# Substitutions in a nanobody designed against a Halobiforma protein

The target is a halobacterial output domain-containing protein from Halobiforma, possibly a single domain of it.

Target sequence: MVTNDCDRSPDEPLLRTERRESESILQTLVRAIAAAEGVPAAELEALYESVDAGALAELLEHADRRGTEVRVGFTVGEYDVVASLEETMTVHVYDGQ

Starting nanobody (numbered sequentially, like the target): QVQLVESGGGLVQAGGSLRLSCAASGFTSGILSMAWYRQAPGKEREWVAAINIRGGTTRYADSVKGRFTISRDNAKNTVYLQMNSLKPEDTAVYYCNVLRRNPDYLVETYWGQGTQVTVSA

Modelled complex:
């Protein structure tokens, strides 16, 4: 595979994750943010679970049950996060600066 | 071939200091963070400290705050753990951990082989 080293642009994600069959929507969100922060997901999950991530996960779980495609963006700390729920769930993390 | 090699472990008396090193080779790009974990006999591996490569932000477990310092040599992809005021409960095998994004931006995790730290009373 040829690695494309296209120069960094403001729209380039820092990282992305795809939901695993064994993960909840919340776990997928937390794993993405924890990877960006460089800390274990367990540490980060306790910090975010009761604030924005929990409510967002409930909204996405509702949409998932109804088969509705959803794309939501939000900010956590220094990061902009985009969660997309289509055939599968994908999370993109951007440096928000 | 990606490799993580830890060094600097050893035997030290309580109150002493050690400096651990982890040399990361074979990573052409995409390192997100470097971290230290430790595992004492009969216990689960636990996180100790991490440094986020972008921005250089450091984080520490409560049990080591104020005593341990993580740092990085930007030129060498080498991370260090300065361990001061060591206690017998710091005795463990210390592991280097690297998180990397691949060319598709997906996250991968890499571990070193570990280095033993023993703190005698």
């Amino acid at each position: 595979m040829v690695t494309n080293d296209c120069d960094r642009s403001p729209d380039e994600p820092l990282l992305r994750t795809e939901r695993r069959e064994s993960e909840s929507i919340l776990q997928t969100l937390v794993r993405a943010i924890a990877a960006a922060e460089g800390v274990p997901a367990a540490e980060l999950e306790a910090l975010y679970e009761s604030v924005d991530a929990g409510a967002l996960a409930e909204l996405l779980e509702h949409a998932d049950r109804r088969g509705t495609e959803v794309r939501v963006g939000f900010t956590v700390g220094e990061y902009d996060v985009v969660a997309s729920l289509e055939e599968t769930m994908t999370v993109h993390v951007y440096d928000g600066q | 071939q990606v490799q993580l090699v830890e060094s600097g472990g050893g035997l030290v008396q309580a109150g002493g200091s050690l400096r651990l090193s982890c040399a990361a080779s074979g990573f052409t790009s995409g390192i997100l963070s470097m971290a230290w974990y430790r595992q004492a006999p009969g216990k689960e591996r636990e996180w100790v400290a991490a440094i986020n490569i972008r921005g250089g932000t450091t984080r520490y477990a409560d049990s080591v705050k104020g005593r341990f310092t993580i740092s990085r040599d930007n030129a060498k992809n080498t991370v260090y753990l300065q361990m001061n005021s060591l206690k017998p409960e710091d005795t463990a095998v210390y592991y280097c951990n690297v998180l990397r994004r691949n060319p598709d931006y997906l996250v991968e995790t890499y571990w070193g082989q570990g280095t033993q730290v023993t703190v005698s009373a």

All structures and outcomes described here are computed rather than measured, and real binding may differ.

Step 1. The starting design is the first template, the best design so far and the basis for comparison. The substitution is L to P at position 106 in CDR3, where the leucine rests against target R16 and E18. The predicted result is much poorer binding. The variant cannot be placed reliably on the target, and the template stands. Proline restricts the backbone and has no amide hydrogen, so it may distort the stretch in which binder D104 and Y105 hydrogen-bond to target R16.

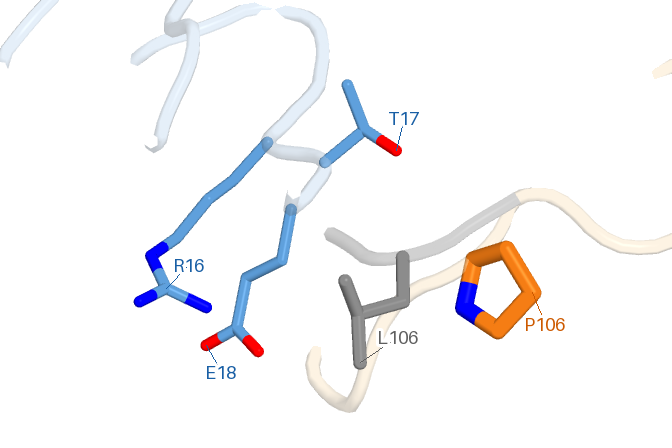
L to P at position 106 beside target R16, T17 and E18, with the old side chain in gray, the new one in orange and the target's residues in blue. Here and below, any dashes link polar atoms that lie close in one sampled model; the description keeps to bonds found in a majority of the models.

Step 2. The substitutions are R to W at position 59 in CDR2 and, in CDR3, L to M at 99, R to L at 101 and P to Q at 103. Binder R59 forms a salt bridge with target E37 and touches V39, while binder L99 meets target A35. Binder R101 hydrogen-bonds to the backbone of target P13 and L14, and binder P103 has no regular partner. The variant is predicted to bind far less strongly than the template and is dropped. No dependable complex emerges. Replacing both arginines with hydrophobic residues is a plausible cause, but no single substitution can be blamed.

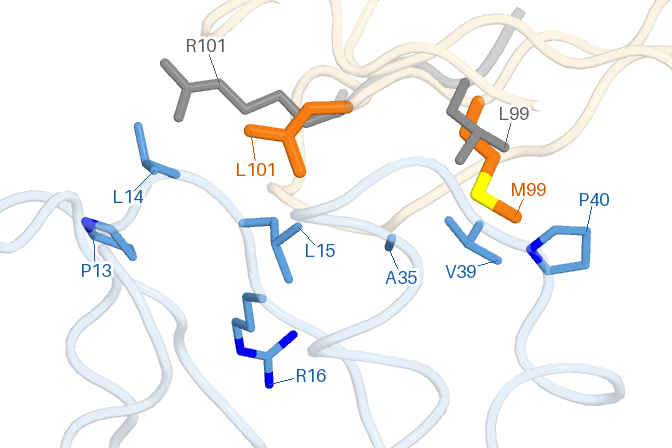
R to L at position 101 and L to M at 99, with target P13 to R16, A35, V39 and P40.

Step 3. The substitution is N to T at position 52 in CDR2, where the asparagine hydrogen-bonds to target Y79 and the backbone of A36. Against the template, the variant ranks higher for predicted binding, and it becomes the new template. Threonine gives up those bonds and lies against target E37, while binder V107 loses touch with target A35. The contacts do not readily explain the gain, though a compact, branched side chain may fit better here.

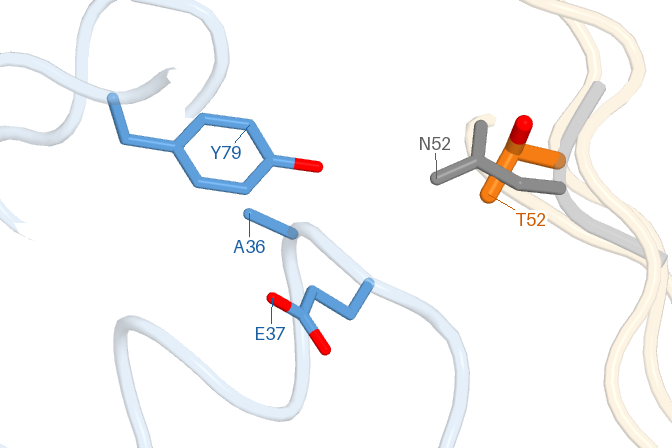
N to T at position 52, with target A36, E37 and Y79.

Step 4. The substitution is A to K at position 50 in CDR2, where the alanine just grazes target G38. The modelled interaction suffers severely, and the template is kept. The variant has no well-defined position on the target. A long, charged side chain probably finds no room where even a methyl group reaches the target's loop.

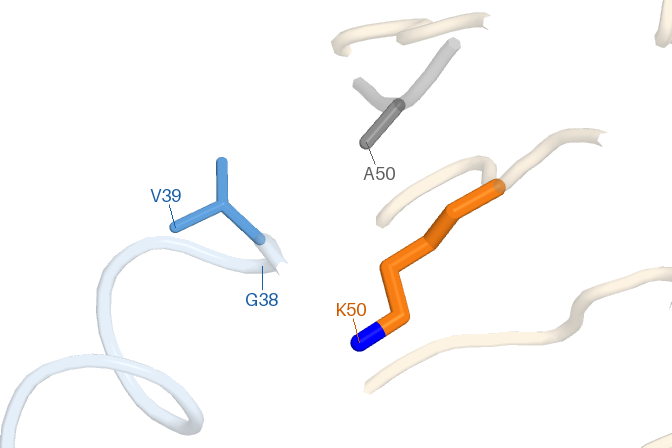
A to K at position 50, with target G38 and V39.

Step 5. The substitution is G to R at position 55 in CDR2, where the glycine makes no lasting contact. When it is introduced, predicted binding improves, and the variant becomes the template. The arginine lies along target E78 and forms salt bridges with E78 and D95, although framework Y37 of the binder loses contact with target P40. The likely benefit is a positive charge on a side chain long enough to reach this acidic patch.

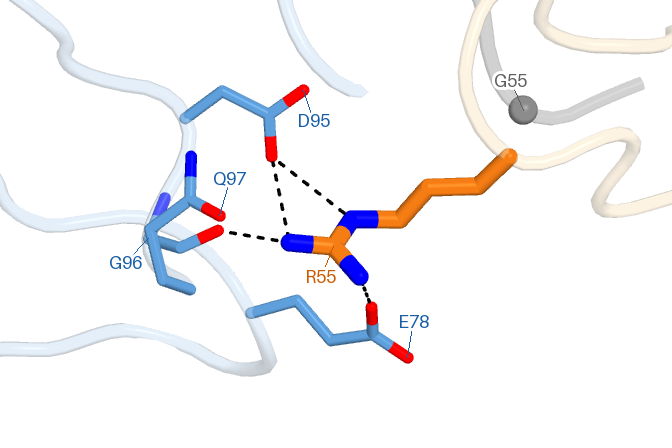
G to R at position 55, with target E78, D95, G96 and Q97.

Step 6. The substitutions are L to M at position 32 in CDR1, R to I at 59, D to W at 104 and L to P at 106. Binder L32 touches target L14, and binder R59 pairs with target E37. Binder D104 bonds through its backbone to target R16, which binder L106 also contacts. The predicted verdict is much poorer binding, so none is retained. No reliable arrangement of the complex is found. The proline was enough to cause this in step 1, so little can be inferred about the other substitutions.

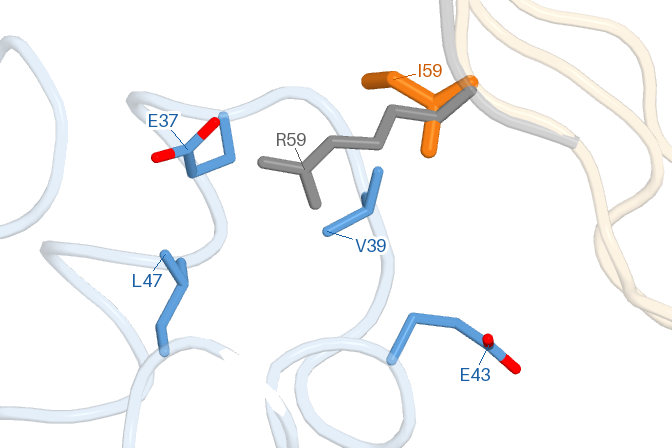
R to I at position 59, with the variant laid onto the earlier design's pose, beside target E37, V39, E43 and L47.

Step 7. The substitution is L to N at position 99, where the leucine sits against target A35. The variant is expected to bind about as strongly as the template, which stays in place. Asparagine hydrogen-bonds to the backbone of A35, and binder Y37, A50 and R59 gain close contact with target P40, G38 and E37, respectively. The polar bond apparently makes up for the lost hydrophobic contact without surpassing it.

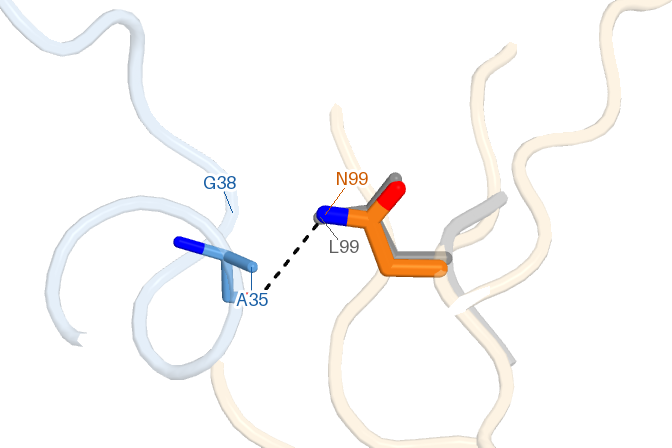
L to N at position 99, with target A35 and G38.

Step 8. The substitutions are S to A at position 33 in CDR1 and, in CDR3, L to N at 99, R to S at 101 and T to V at 109. Binder S33 brushes target G38, binder L99 meets target A35, binder R101 bonds to the backbone of target P13 and L14, and binder T109 has no consistent contact. Compared with the template, the variant ranks higher for predicted binding, and all four are carried forward.

The binder settles in a different position. Its A33 meets target E37, its N99 bonds to the backbone of target A35, and its V109 remains free. Binder S101 hydrogen-bonds to target R8 and the backbone of L14, and binder L32, Y37 and A50 gain contact with target A36, P40 and G38, respectively. A small, neutral residue at 101 may let the loop approach the positively charged R8. The credit belongs to the combination, however, since only the asparagine has been tried alone, with no clear effect.

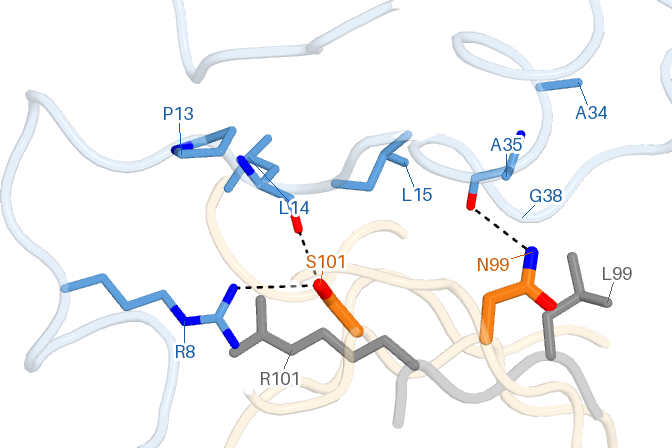
R to S at position 101 and L to N at 99, with target R8, P13 to L15, A34, A35 and G38.

Step 9. The substitution is R to P at position 54 in CDR2. The arginine bonds to the backbone of target D5, lies against D5 and L14, and forms a salt bridge with D95. The modelled interaction is essentially unaffected, and the template is unchanged. Proline only skims D95, and target R8 loses its contact with binder Y105 and its bond to the backbone of binder S101. The arginine's contacts seem to add little, perhaps because binder R55 already engages D95.

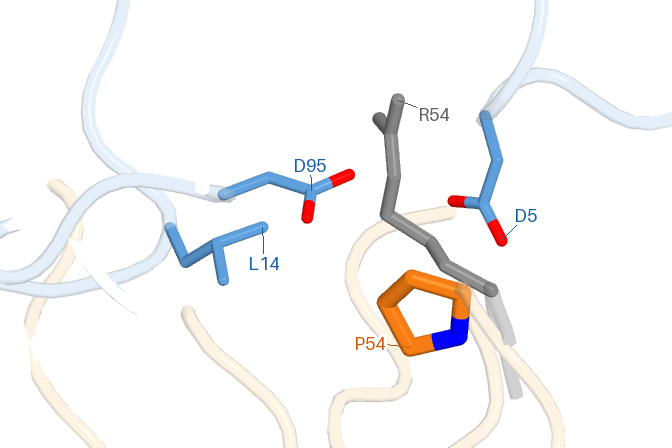
R to P at position 54, with target D5, L14 and D95.

Step 10. The substitution is R to G at position 54, removing the same side chain from target D5, L14 and D95. With glycine introduced, predicted binding is left much as it was, and the template remains. Glycine has no persistent partner, and the same contacts with target R8 disappear. That both a rigid and a flexible residue serve suggests the position makes few demands.

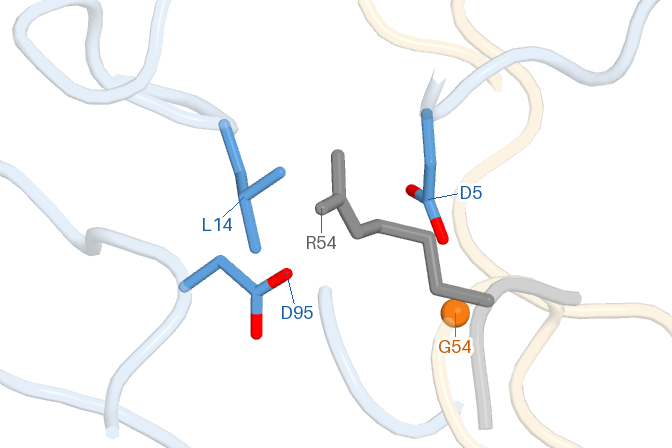
R to G at position 54, with target D5, L14 and D95.

Step 11. The substitution is Y to F at position 105 in CDR3. The tyrosine lies against target R8, E12, P13, L15 and R16, hydrogen-bonds to E12, and pairs backbone to backbone with R16. The prediction comes down to unaffected binding, so tyrosine stays. Phenylalanine loses the bond to E12 and the contact with R8 but preserves the rest. The ring and backbone therefore appear to matter more than the hydroxyl.

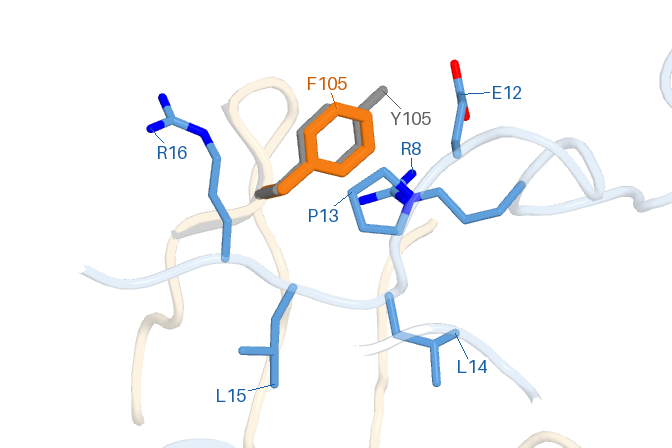
Y to F at position 105, with target R8 and E12 to R16.

Step 12. The substitution is R to Y at position 54, again replacing the arginine that reaches target D5, L14 and D95. The variant is predicted to bind about as strongly as the template and is not adopted. Tyrosine touches target L14, A36, Y79 and D95, and hydrogen-bonds to Y79 and the backbone of A36. Binder L32 loses target A36, and the same contacts with target R8 lapse again. A well-connected tyrosine fares no better than glycine, a reminder that added contacts need not raise predicted affinity.

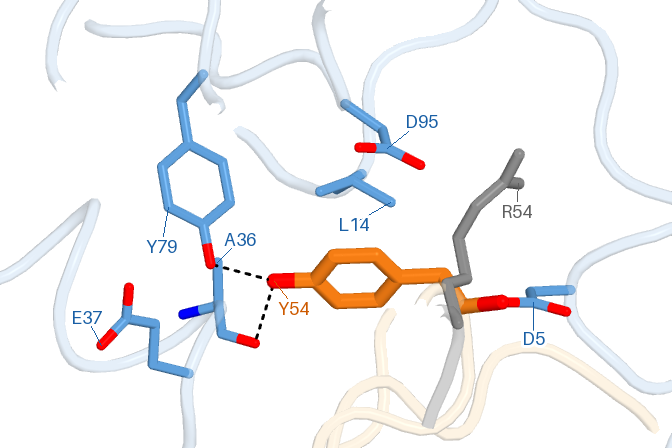
R to Y at position 54, with target D5, L14, A36, E37, Y79 and D95.

Step 13. The substitutions are S to P at position 29 in CDR1, I to T at 53 in CDR2, D to G at 104 and Y to E at 105. Binder S29 has no regular contact, and binder I53 just reaches target D5. The backbones of binder D104 and Y105 bond to target R16, with the tyrosine ring covering the neighbouring residues. Set against the template, the variant ranks lower for predicted binding and is discarded.

The binder moves, bringing its S101 to target L15 and its P103 to target E12, and taking its R54 off target D5. Binder P29 and T53 have no steady partners. Both backbone bonds to R16 survive, but the ring's contacts are gone. Losing them while placing a negative charge near target E12 is a likely cause, though it is not isolated.

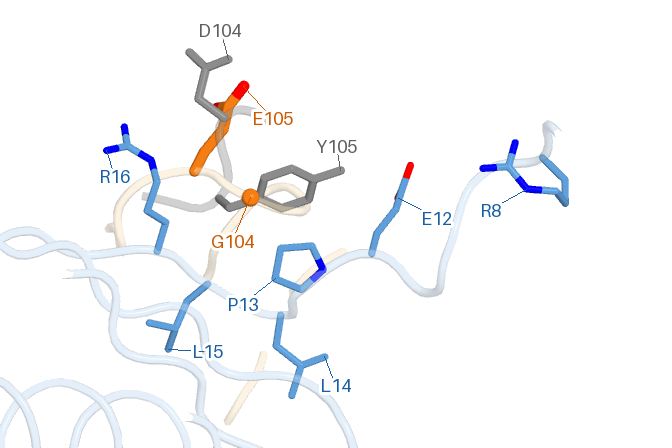
Y to E at position 105 and D to G at 104, with target R8 and E12 to R16.

Step 14. The substitutions are S to D at position 29, R to G at 55, S to R at 101 and N to D at 102 in CDR3. Binder S29 is free, and binder R55 pairs with target E78 and D95. Binder S101 bonds to target R8 and L14, and the backbone of binder N102 also bonds to R8. The predicted interaction suffers, and the template holds.

In the repositioned complex, binder R101 forms a salt bridge with target E12 and bonds to the backbone of P13 and L14, but binder D29, G55 and D102 make no lasting contact. Binder L32, R54 and Y105 lose contact with target A36, D5 and R8, respectively. Undoing the gain of step 5 probably contributes, although the other substitutions may too.

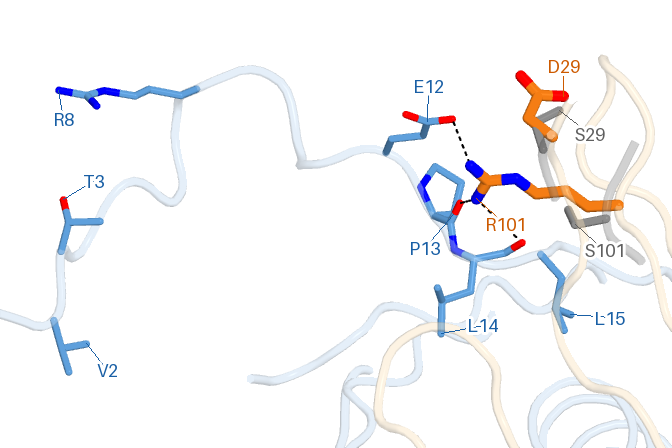
S to R at position 101 and S to D at 29, with target V2, T3, R8 and E12 to L15.

Step 15. The substitution is N to P at position 102, whose backbone hydrogen-bonds to target R8. When proline is introduced, predicted binding weakens, so the asparagine is kept. Proline does not engage the target, and target R16 loses both its bond to binder D104 and its contact with binder L106. These losses further along the loop suggest that a proline directly before binder P103 bends CDR3 out of its preferred shape.

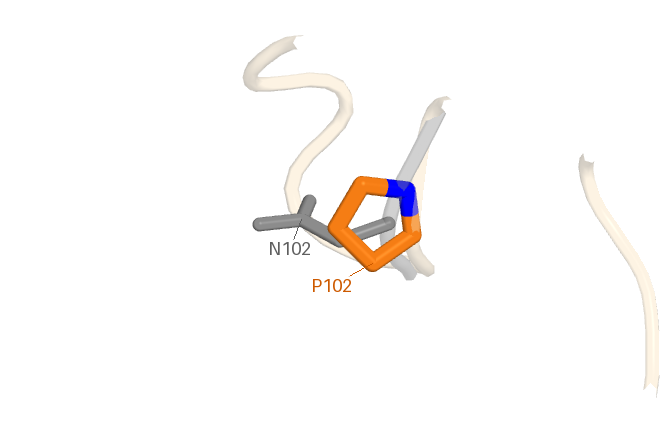
N to P at position 102, with no target residue near enough to be drawn.

Step 16. The substitutions are S to N at position 29, G to A at 30 and L to A at 32, all in CDR1, with T to S at 52. Binder S29 is free, and binder G30 grazes target D5 and R8. Binder L32 nestles against target L14, L15 and A36, and binder T52 against target E37. The predicted outcome is much poorer binding, and the template is retained.

Binder N29 and A30 have no stable contacts, while binder A32 and S52 only brush the target. Binder L106 gains target E18, but binder R54 slips from target D5, and binder S101 and Y105 loosen their hold on target R8. Shortening the side chains at 32 and 52 may leave gaps in the interface, though neither substitution is tested alone.

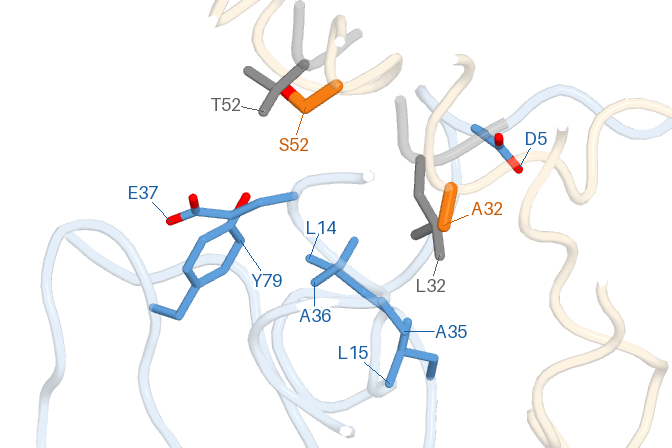
L to A at position 32 and T to S at 52, with target D5, L14, L15, A35 to E37 and Y79.

Step 17. The substitution is R to K at position 59, where the arginine lies against target E37 and V39 and forms a salt bridge with E37. The variant is expected to bind as strongly as the template, which is left as it is. Lysine preserves the salt bridge and the contact with V39, while binder Y37 loses target P40. Either long, positively charged side chain seems adequate.

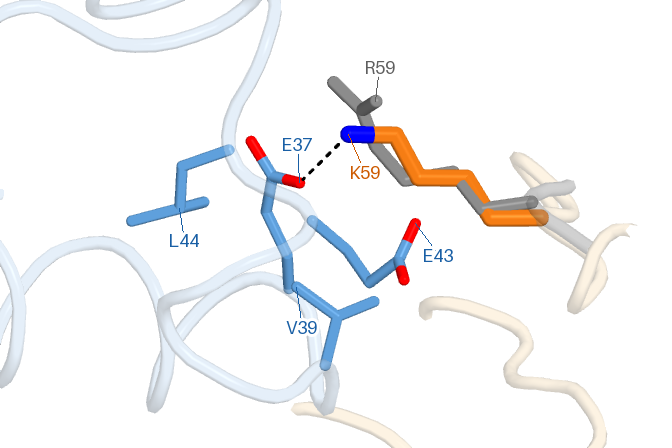
R to K at position 59, with target E37, V39, E43 and L44.

The best design overall is the template established in step 8. It carries S to A at position 33, N to T at 52, G to R at 55, L to N at 99, R to S at 101 and T to V at 109. Its interface is modelled with confidence, and it is predicted to bind far better than the starting design.

Final sequence: QVQLVESGGGLVQAGGSLRLSCAASGFTSGILAMAWYRQAPGKEREWVAAITIRRGTTRYADSVKGRFTISRDNAKNTVYLQMNSLKPEDTAVYYCNVNRSNPDYLVEVYWGQGTQVTVSA

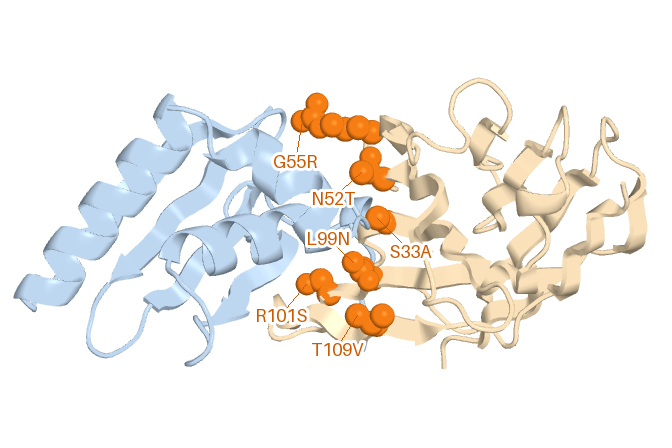
The whole final complex, with the target in pale blue, the binder in pale orange and the side chains that differ from the start as orange spheres.

For this target, the predictions favor a CDR3 that runs along target L14 to R16, with backbone bonds from binder positions 104 and 105 and an aromatic ring, tyrosine or phenylalanine, at 105. Binder L32 and V107 provide hydrophobic contact around target L15, A35 and A36, and framework Y37 and W47 meet the target around P40. The evidence for leucine at 32, like that for alanine at 33 and serine at 101, comes only from combined substitutions.

In CDR2, the predictions favor arginine at 55 for target E78 and D95, arginine or lysine at 59 for target E37, threonine over asparagine at 52, and a small residue at 50 facing target G38. Binder position 54 accepts very different side chains, and 99 takes leucine or asparagine. The substitutions to avoid are proline at 102 or 106 and lysine at 50 and, less certainly, glutamate at 105, hydrophobic residues at 59, and shorter side chains at 32 and 52.